# Designing a minibinder for an archaeal PadR-like regulator

The target is an archaeal transcriptional regulator of the PadR-like family.

Target sequence: MQLKEKNLYKGIIYLTLLGIGESMGIRDKVNRELRSGLYTLFILKSVDALGKTYGYEIIKYIERKSDGRIKMKDATVYPVLRYLDRHKILKSFWATTGSGVPRKYYALTDEGKKLLKELIDDYRVLEKLAKNILEVGE

Starting binder: MLSEEEILRRALEIAKKGGSKEEFKRLLKEALRARGLSEERADYILRNTNMRDFADDGYDEFRRVFEGYVQ

Predicted starting complex, target first:
Amino acid sequence: MQLKEKNLYKGIIYLTLLGIGESMGIRDKVNRELRSGLYTLFILKSVDALGKTYGYEIIKYIERKSDGRIKMKDATVYPVLRYLDRHKILKSFWATTGSGVPRKYYALTDEGKKLLKELIDDYRVLEKLAKNILEVGE
Amino acid sequence: MLSEEEILRRALEIAKKGGSKEEFKRLLKEALRARGLSEERADYILRNTNMRDFADDGYDEFRRVFEGYVQ
């Protein structure tokens, strides 16, 4: 009995010190994880739809397509763009348009276009599996 | 007084570390104004610049973009 009580007490202190369960509500945390799992796919699709584009335009495109419900921060979008660029899924280049201000543009590579099509197909499969597991549908 | 190169290298280091956006813009504005750009033009450039776009750039690329601002 005493060992169980000491272990439980240490476990509670440990979780409290780590802040688990205190940093945000469980619903908010799970919803964030759900959305973030798709953000790379959303960013890739946005570049495909816009053609040659830049980070702020991608952020506004996703916000518009989600009716304002997804407002990505630049701290989320730009690391994804750089990651995809380093892996040659995107290509980037600086260019000056009519405003006279250089901007860093991103476009899909041929490999990126192929990957996007494959990822969309993978998402369709995942969606069907998720509907069965969650017992939703109709 | 910092040289233009020192200012630009400090700004780039901030961009690479993901540091203060305000400090990045302050340094870049200082360099733009020293080149003779008006405050209005410098502020316009800063509103259309995201320091995170430079995070993977070397100094030579960053300076080339800077020269494009001051053309």

Every structure here is a prediction, and every verdict on binding is computed from those structures, not measured.

## Helices 3 and 4 of the binder

What do D53→F and A55→E do to the starting design? In binder helix 4, D53 lies against the target's Y78, W94 and K104, and A55 touches its R82.

Result: Predicted binding is sharply reduced, and the mutant has no reliable placement. A bulky ring may fit poorly where an acid sat beside a lysine, though either swap could be responsible.

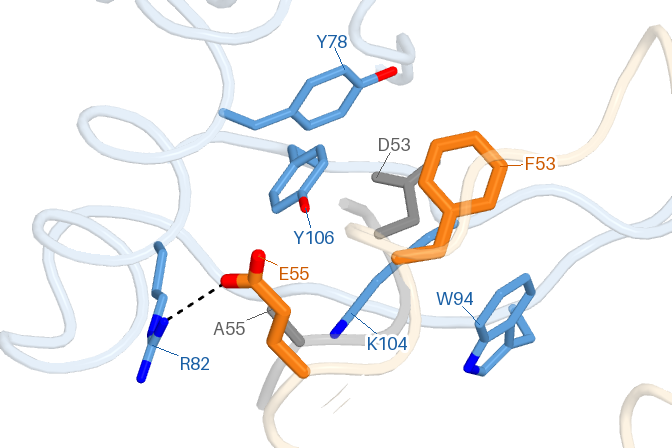
D53→F and A55→E near target Y78, R82, W94 and K104, with old side chains gray, new ones orange and target residues blue. In every panel, a dashed line is a polar contact in that particular model; the discussion ignores those that don't recur across predictions.

How do R41→K and N48→Q fare in helix 3? R41 grazes the target's S99 to V101, while N48 hydrogen-bonds to its R103.

Result: Predicted binding is essentially unchanged, so the starting design remains the running best. K41 has no lasting contact. Q48 keeps the hydrogen bond and reaches target V101, suggesting there is room for a longer amide.

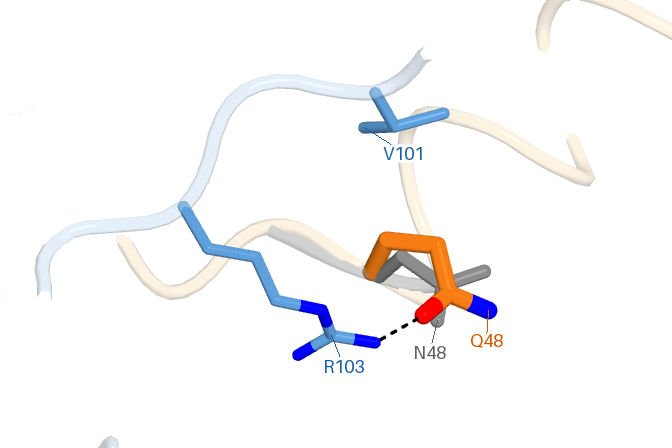
N48→Q with target V101 and R103.

What about I45→K, R52→Y and F54→M? I45 brushes target V101, R52 rests on target D74, A75 and Y78, and F54 meets target W94.

Result: The mutant scores below the running best. Y52 and M54 keep their predecessors' partners, and K45 only skims the target. Elsewhere, binder Y44, N48 and E61 lose contacts with V101, R103 and W94 respectively, hinting at a shifted fit.

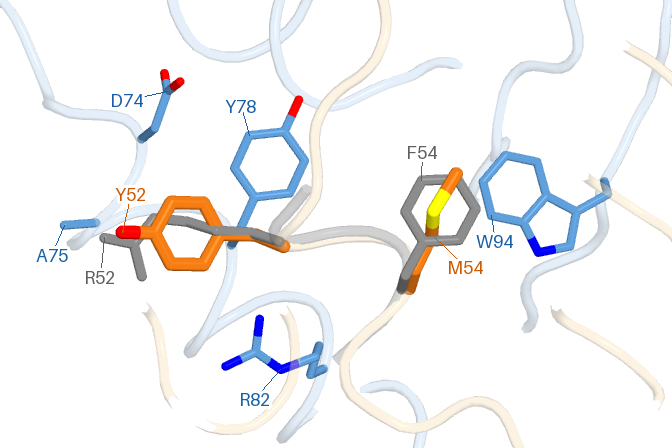
R52→Y and F54→M with target D74, A75, Y78, R82 and W94.

What follows from Y44→E, D53→S and D56→G? Y44 covers target S99 and V101, D53 sits by target K104, and D56 forms salt bridges with target R82 and R86.

Result: These swaps are predicted to impair binding severely, and no convincing complex emerges. Removing an aromatic ring along with acids that face positive charges probably takes away too much.

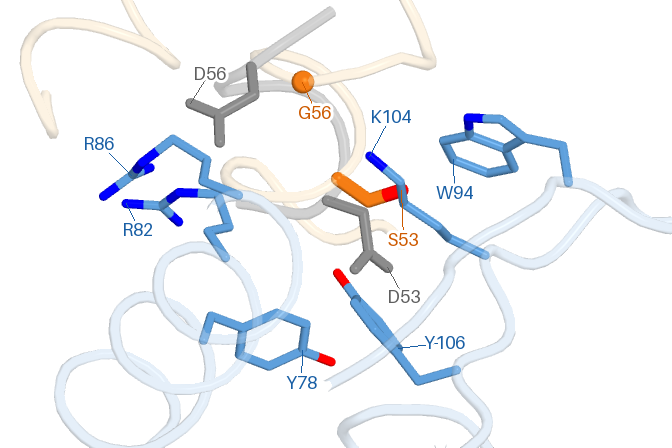
D53→S and D56→G, overlaid on the earlier pose, near target Y78, R82, R86, W94 and K104.

How does the binder respond to I45→L, A55→D and D56→W? I45 skims target V101, A55 touches target R82, and D56 pairs with both R82 and R86.

Result: The trio is predicted to be very harmful, leaving the binding pose uncertain. Tryptophan cannot form salt bridges, and an acid one position earlier may be badly placed to take over.

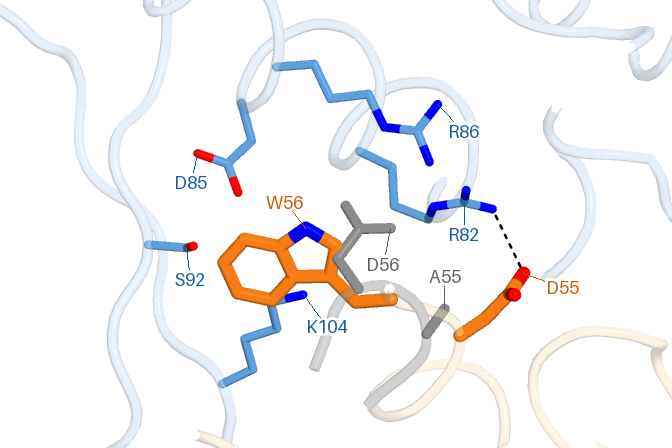
D56→W and A55→D near target R82 and R86.

What if R52→N accompanies D53→F? Both old residues lean on target Y78, and their backbones hydrogen-bond to target R82 and K104 respectively.

Result: This mutant scores far below the running best and has no dependable pose. F53 has now appeared in both this and another heavy loss, which casts suspicion on it, although the shorter N52 may also cost packing.

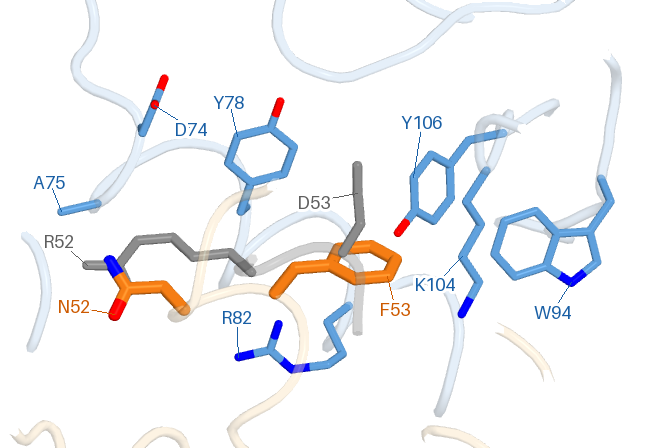
D53→F and R52→N near target D74, Y78, W94 and K104.

Where do K21→Q, T49→V and R52→M lead? K21, in helix 2, forms a salt bridge with target D74. T49 has no regular partner, and R52 lies across target D74, A75 and Y78.

Result: The combination is predicted to improve binding and becomes the running best. M52 nestles against target Y78 and P79, while Q21 and V49 stay clear. Methionine may suit those rings, and removing positive charge may help near a basic surface. The D74 salt bridge appears dispensable.

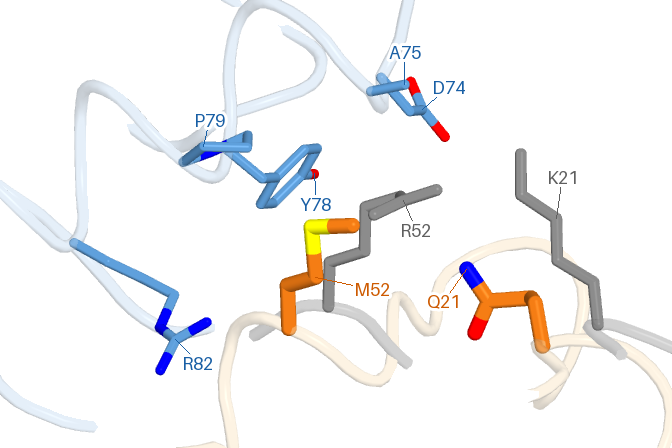
R52→M and K21→Q with target D74, A75, Y78, P79 and R82.

## The face toward target Y78, W94 and K104

What happens with I45→V and D53→E? I45 has only a glancing contact with target V101. D53 touches target Y78, W94 and K104, and now also hydrogen-bonds to Y106.

Result: Predicted binding is improved, and both swaps carry forward. V45 settles onto V101, and binder Y44 gains a hydrogen bond to the backbone of target S99. E53 gives up Y106 but adds a salt bridge to target R103 and hydrogen bonds to Y78 and the K104 backbone. Either the closer fit or the longer reach could explain the gain.

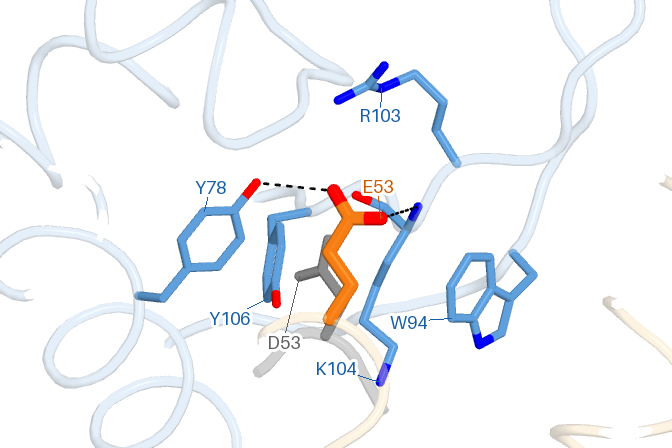
D53→E with target Y78, W94, R103, K104 and Y106.

Does the reversal E53→D, together with G58→S, make a difference? E53 reaches target Y78, W94, R103 and K104, whereas loop residue G58 has no steady contact.

Result: The pair is predicted to be harmless, and the running best stays. D53 still packs in place but loses the R103 salt bridge and Y78 hydrogen bond, and S58 makes no lasting contact. Glutamate's extra bonds seem to matter less than they appear to, so V45 may have contributed to the previous gain.

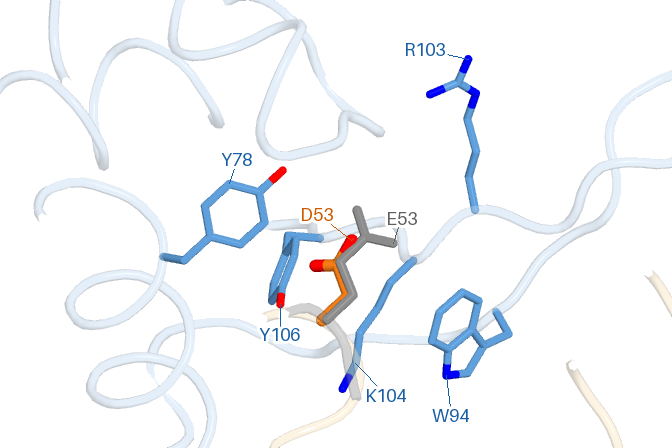
E53→D with target Y78, W94, R103 and K104.

What is the effect of F54→L and D57→N? F54 rests on target W94, while D57 hydrogen-bonds to that tryptophan and forms a salt bridge with target K104.

Result: These swaps are predicted to diminish binding. L54 still meets W94, but neutral N57 scarcely reaches either partner, and binder V65 slips off target P102. The missing charge or the missing aromatic ring could be the cause.

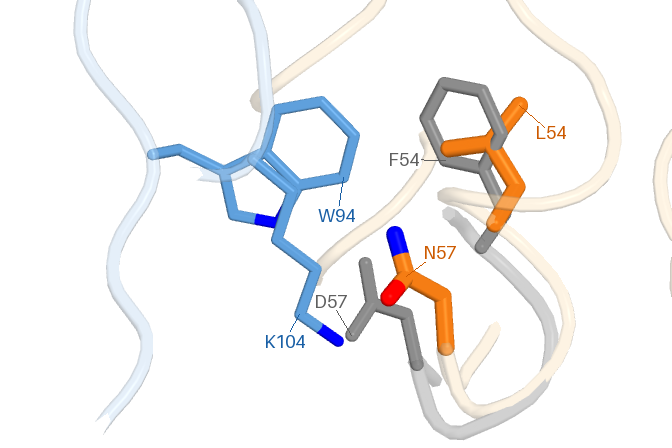
D57→N and F54→L with target W94 and K104.

How do E53→G and A55→M compare with the running best? E53 spans target Y78, W94, R103 and K104, and A55 sits against target R82.

Result: The mutant scores far below it. M55 still touches R82, but G53 retains only a backbone hydrogen bond to K104. Glycine probably leaves a gap in the interface and may loosen helix 4, though the larger M55 could share the blame.

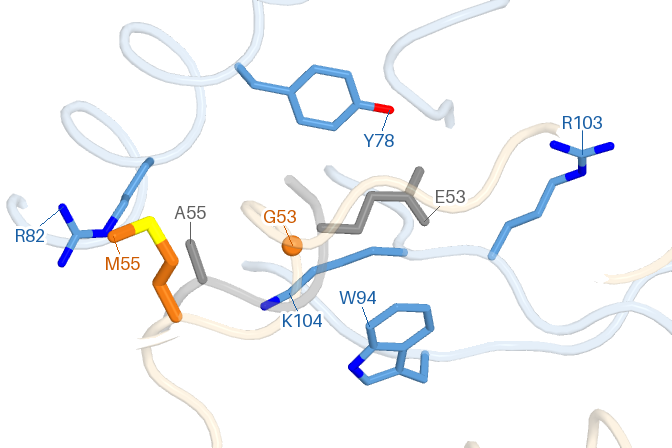
E53→G and A55→M with target Y78, R82, W94, R103 and K104.

## Target residues 99 to 104 and neighboring W94

What comes of Q21→Y and Y44→V? Q21 stays off the target, while Y44 packs against its S99 and V101 and hydrogen-bonds to the S99 backbone.

Result: Predicted binding is greatly reduced. Neither new residue holds a contact, and binder V45 loses V101 as well. Valine likely lacks the reach to hold this edge of the interface, although an indirect effect of Y21 remains possible.

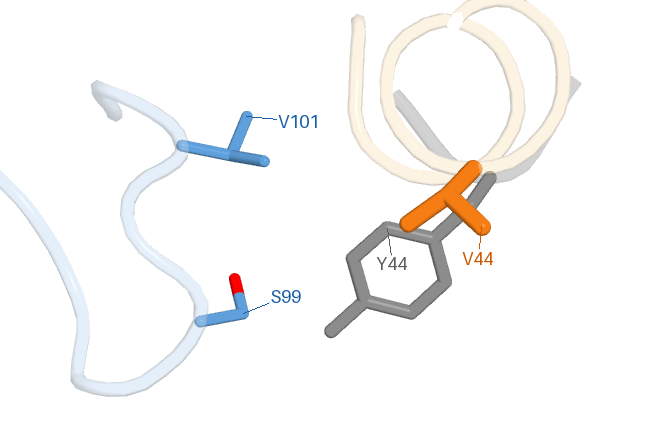
Y44→V with target S99 and V101.

What do E53→S, D57→H and Y69→R bring? Both acids contact target W94 and K104, and Y69, in helix 5, covers target V101 and P102.

Result: The set is predicted to be highly harmful, with no trustworthy docked arrangement. It removes negative charge near the target's basic side chains and puts a positive charge against a nonpolar patch, either of which might disrupt the fit.

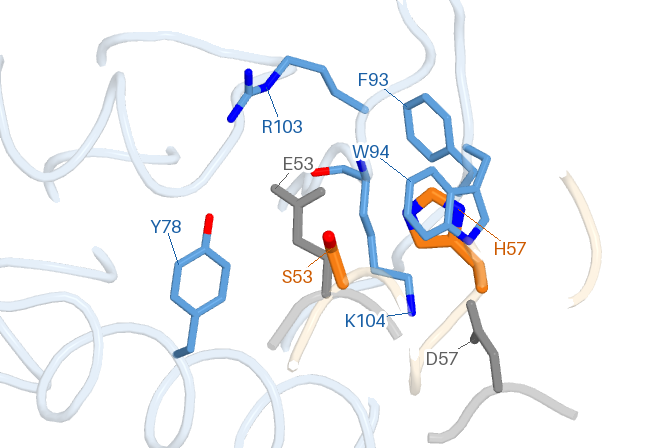
E53→S and D57→H, overlaid on the earlier pose, near target Y78, W94, R103 and K104.

How does the interface take N48→I and F54→W? N48 touches target V101 and shares a backbone hydrogen bond with R103, while F54 lies on target W94.

Result: Together they are predicted to impair binding badly, and the model cannot settle on a pose. Branched, nonpolar isoleucine may sit awkwardly beside R103, or the larger W54 may crowd its neighbors.

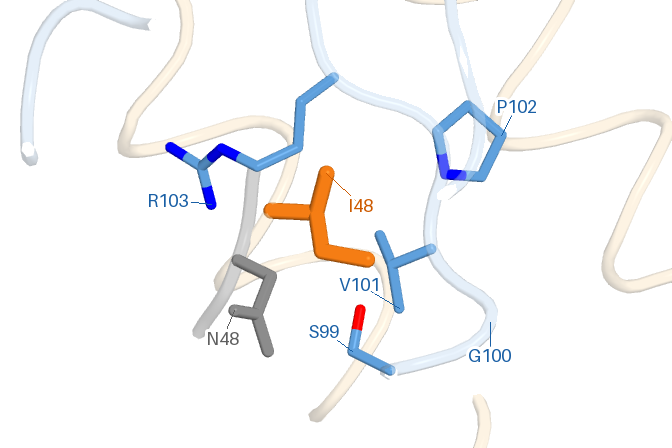
N48→I, overlaid on the earlier pose, beside target S99 through R103.

And what of K17→R with N48→H? K17, in helix 1, has no steady target contact, while N48 sits by target V101 and R103.

Result: The pair is predicted to boost binding, making it the running best. H48 preserves the backbone hydrogen bond to R103 and packs against both S99 and V101, though binder Y44 lets go of V101. Since R17 stays off the target, histidine's flat, polar ring is the likelier contributor.

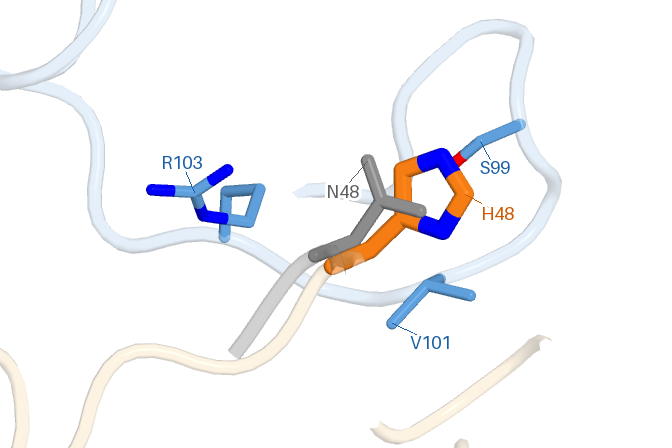
N48→H with target S99, V101 and R103.

What changes with L37→I and V65→A? L37 lies in a loop with no regular target partner. V65, in helix 5, packs against target W94 and P102.

Result: Predicted binding is much reduced. I37 remains out of contact, and A65 reaches W94 but not P102. Binder E53 also loses its links to W94 and R103 and its hydrogen bond to Y78. Valine's bulk may brace this whole region, though I37 could affect the fold.

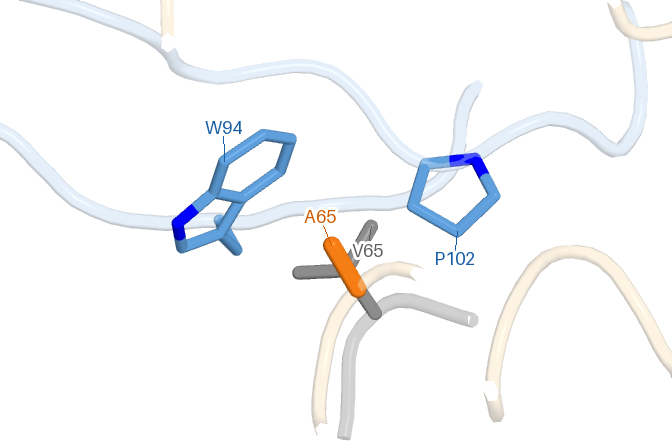
V65→A with target W94 and P102.

What happens when E53→D joins D57→A? E53 bonds to target Y78, R103 and K104, and D57 to target W94 and K104.

Result: Predicted binding is about the same, so the running best is kept. D53 retains its packing without those bonds, and A57 loses contact. Binder Y44 regains target V101 and N50 gains a hydrogen bond to Y78, but other contacts vanish, so the tie is not fully explained. D57's salt bridge seems optional here, which makes F54→L more suspect in the earlier F54→L, D57→N mutant.

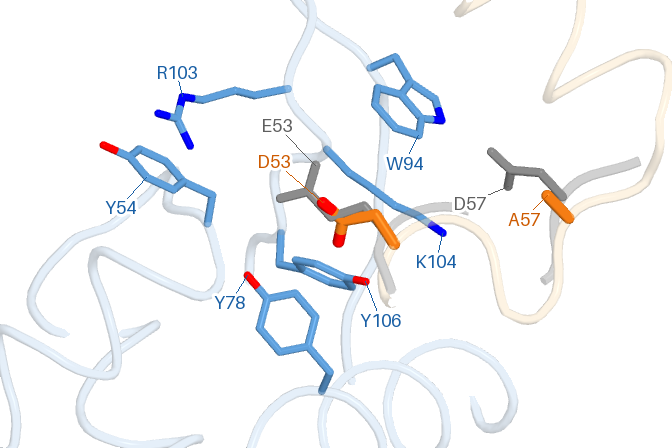
E53→D and D57→A with target Y78, W94, R103 and K104.

## The whole interface

The overall best design carries K17→R, K21→Q, I45→V, N48→H, T49→V, R52→M and D53→E. It scores far above the start, with a confidently predicted interface.

Final binder: MLSEEEILRRALEIAKRGGSQEEFKRLLKEALRARGLSEERADYVLRHVNMMEFADDGYDEFRRVFEGYVQ

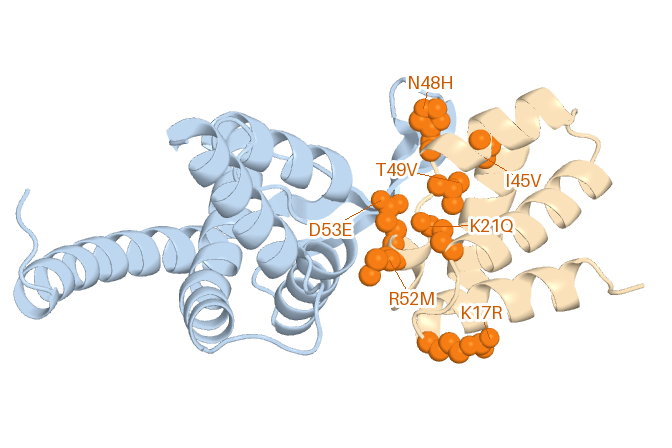
The final complex, with the target pale blue, the binder pale orange and side chains that differ from the start as orange spheres.

What does this target want? Because the swaps came in groups, each preference is an inference. The predictions favor an acid at binder position 53, amid the target's Y78, W94, R103 and K104. Glutamate makes more bonds, but aspartate can do about as well. Mutants with phenylalanine, serine or glycine there all fare badly.

They also favor well-fitted packing: M52 on target Y78, F54 on W94, V65 between W94 and P102, and Y69 over V101 and P102. Along the target's S99 and V101, the favored set is aromatic Y44, compact V45 and polar H48. Asparagine or glutamine also serves at 48, while isoleucine is suspect.

Beside the target's R82 and R86, the predictions favor keeping A55 small and D56 acidic. The salt bridges from binder positions 21 and 57 look expendable. The changes to avoid are shrinking Y44 or V65, replacing F54, and stripping the negative charge from positions 53 and 56.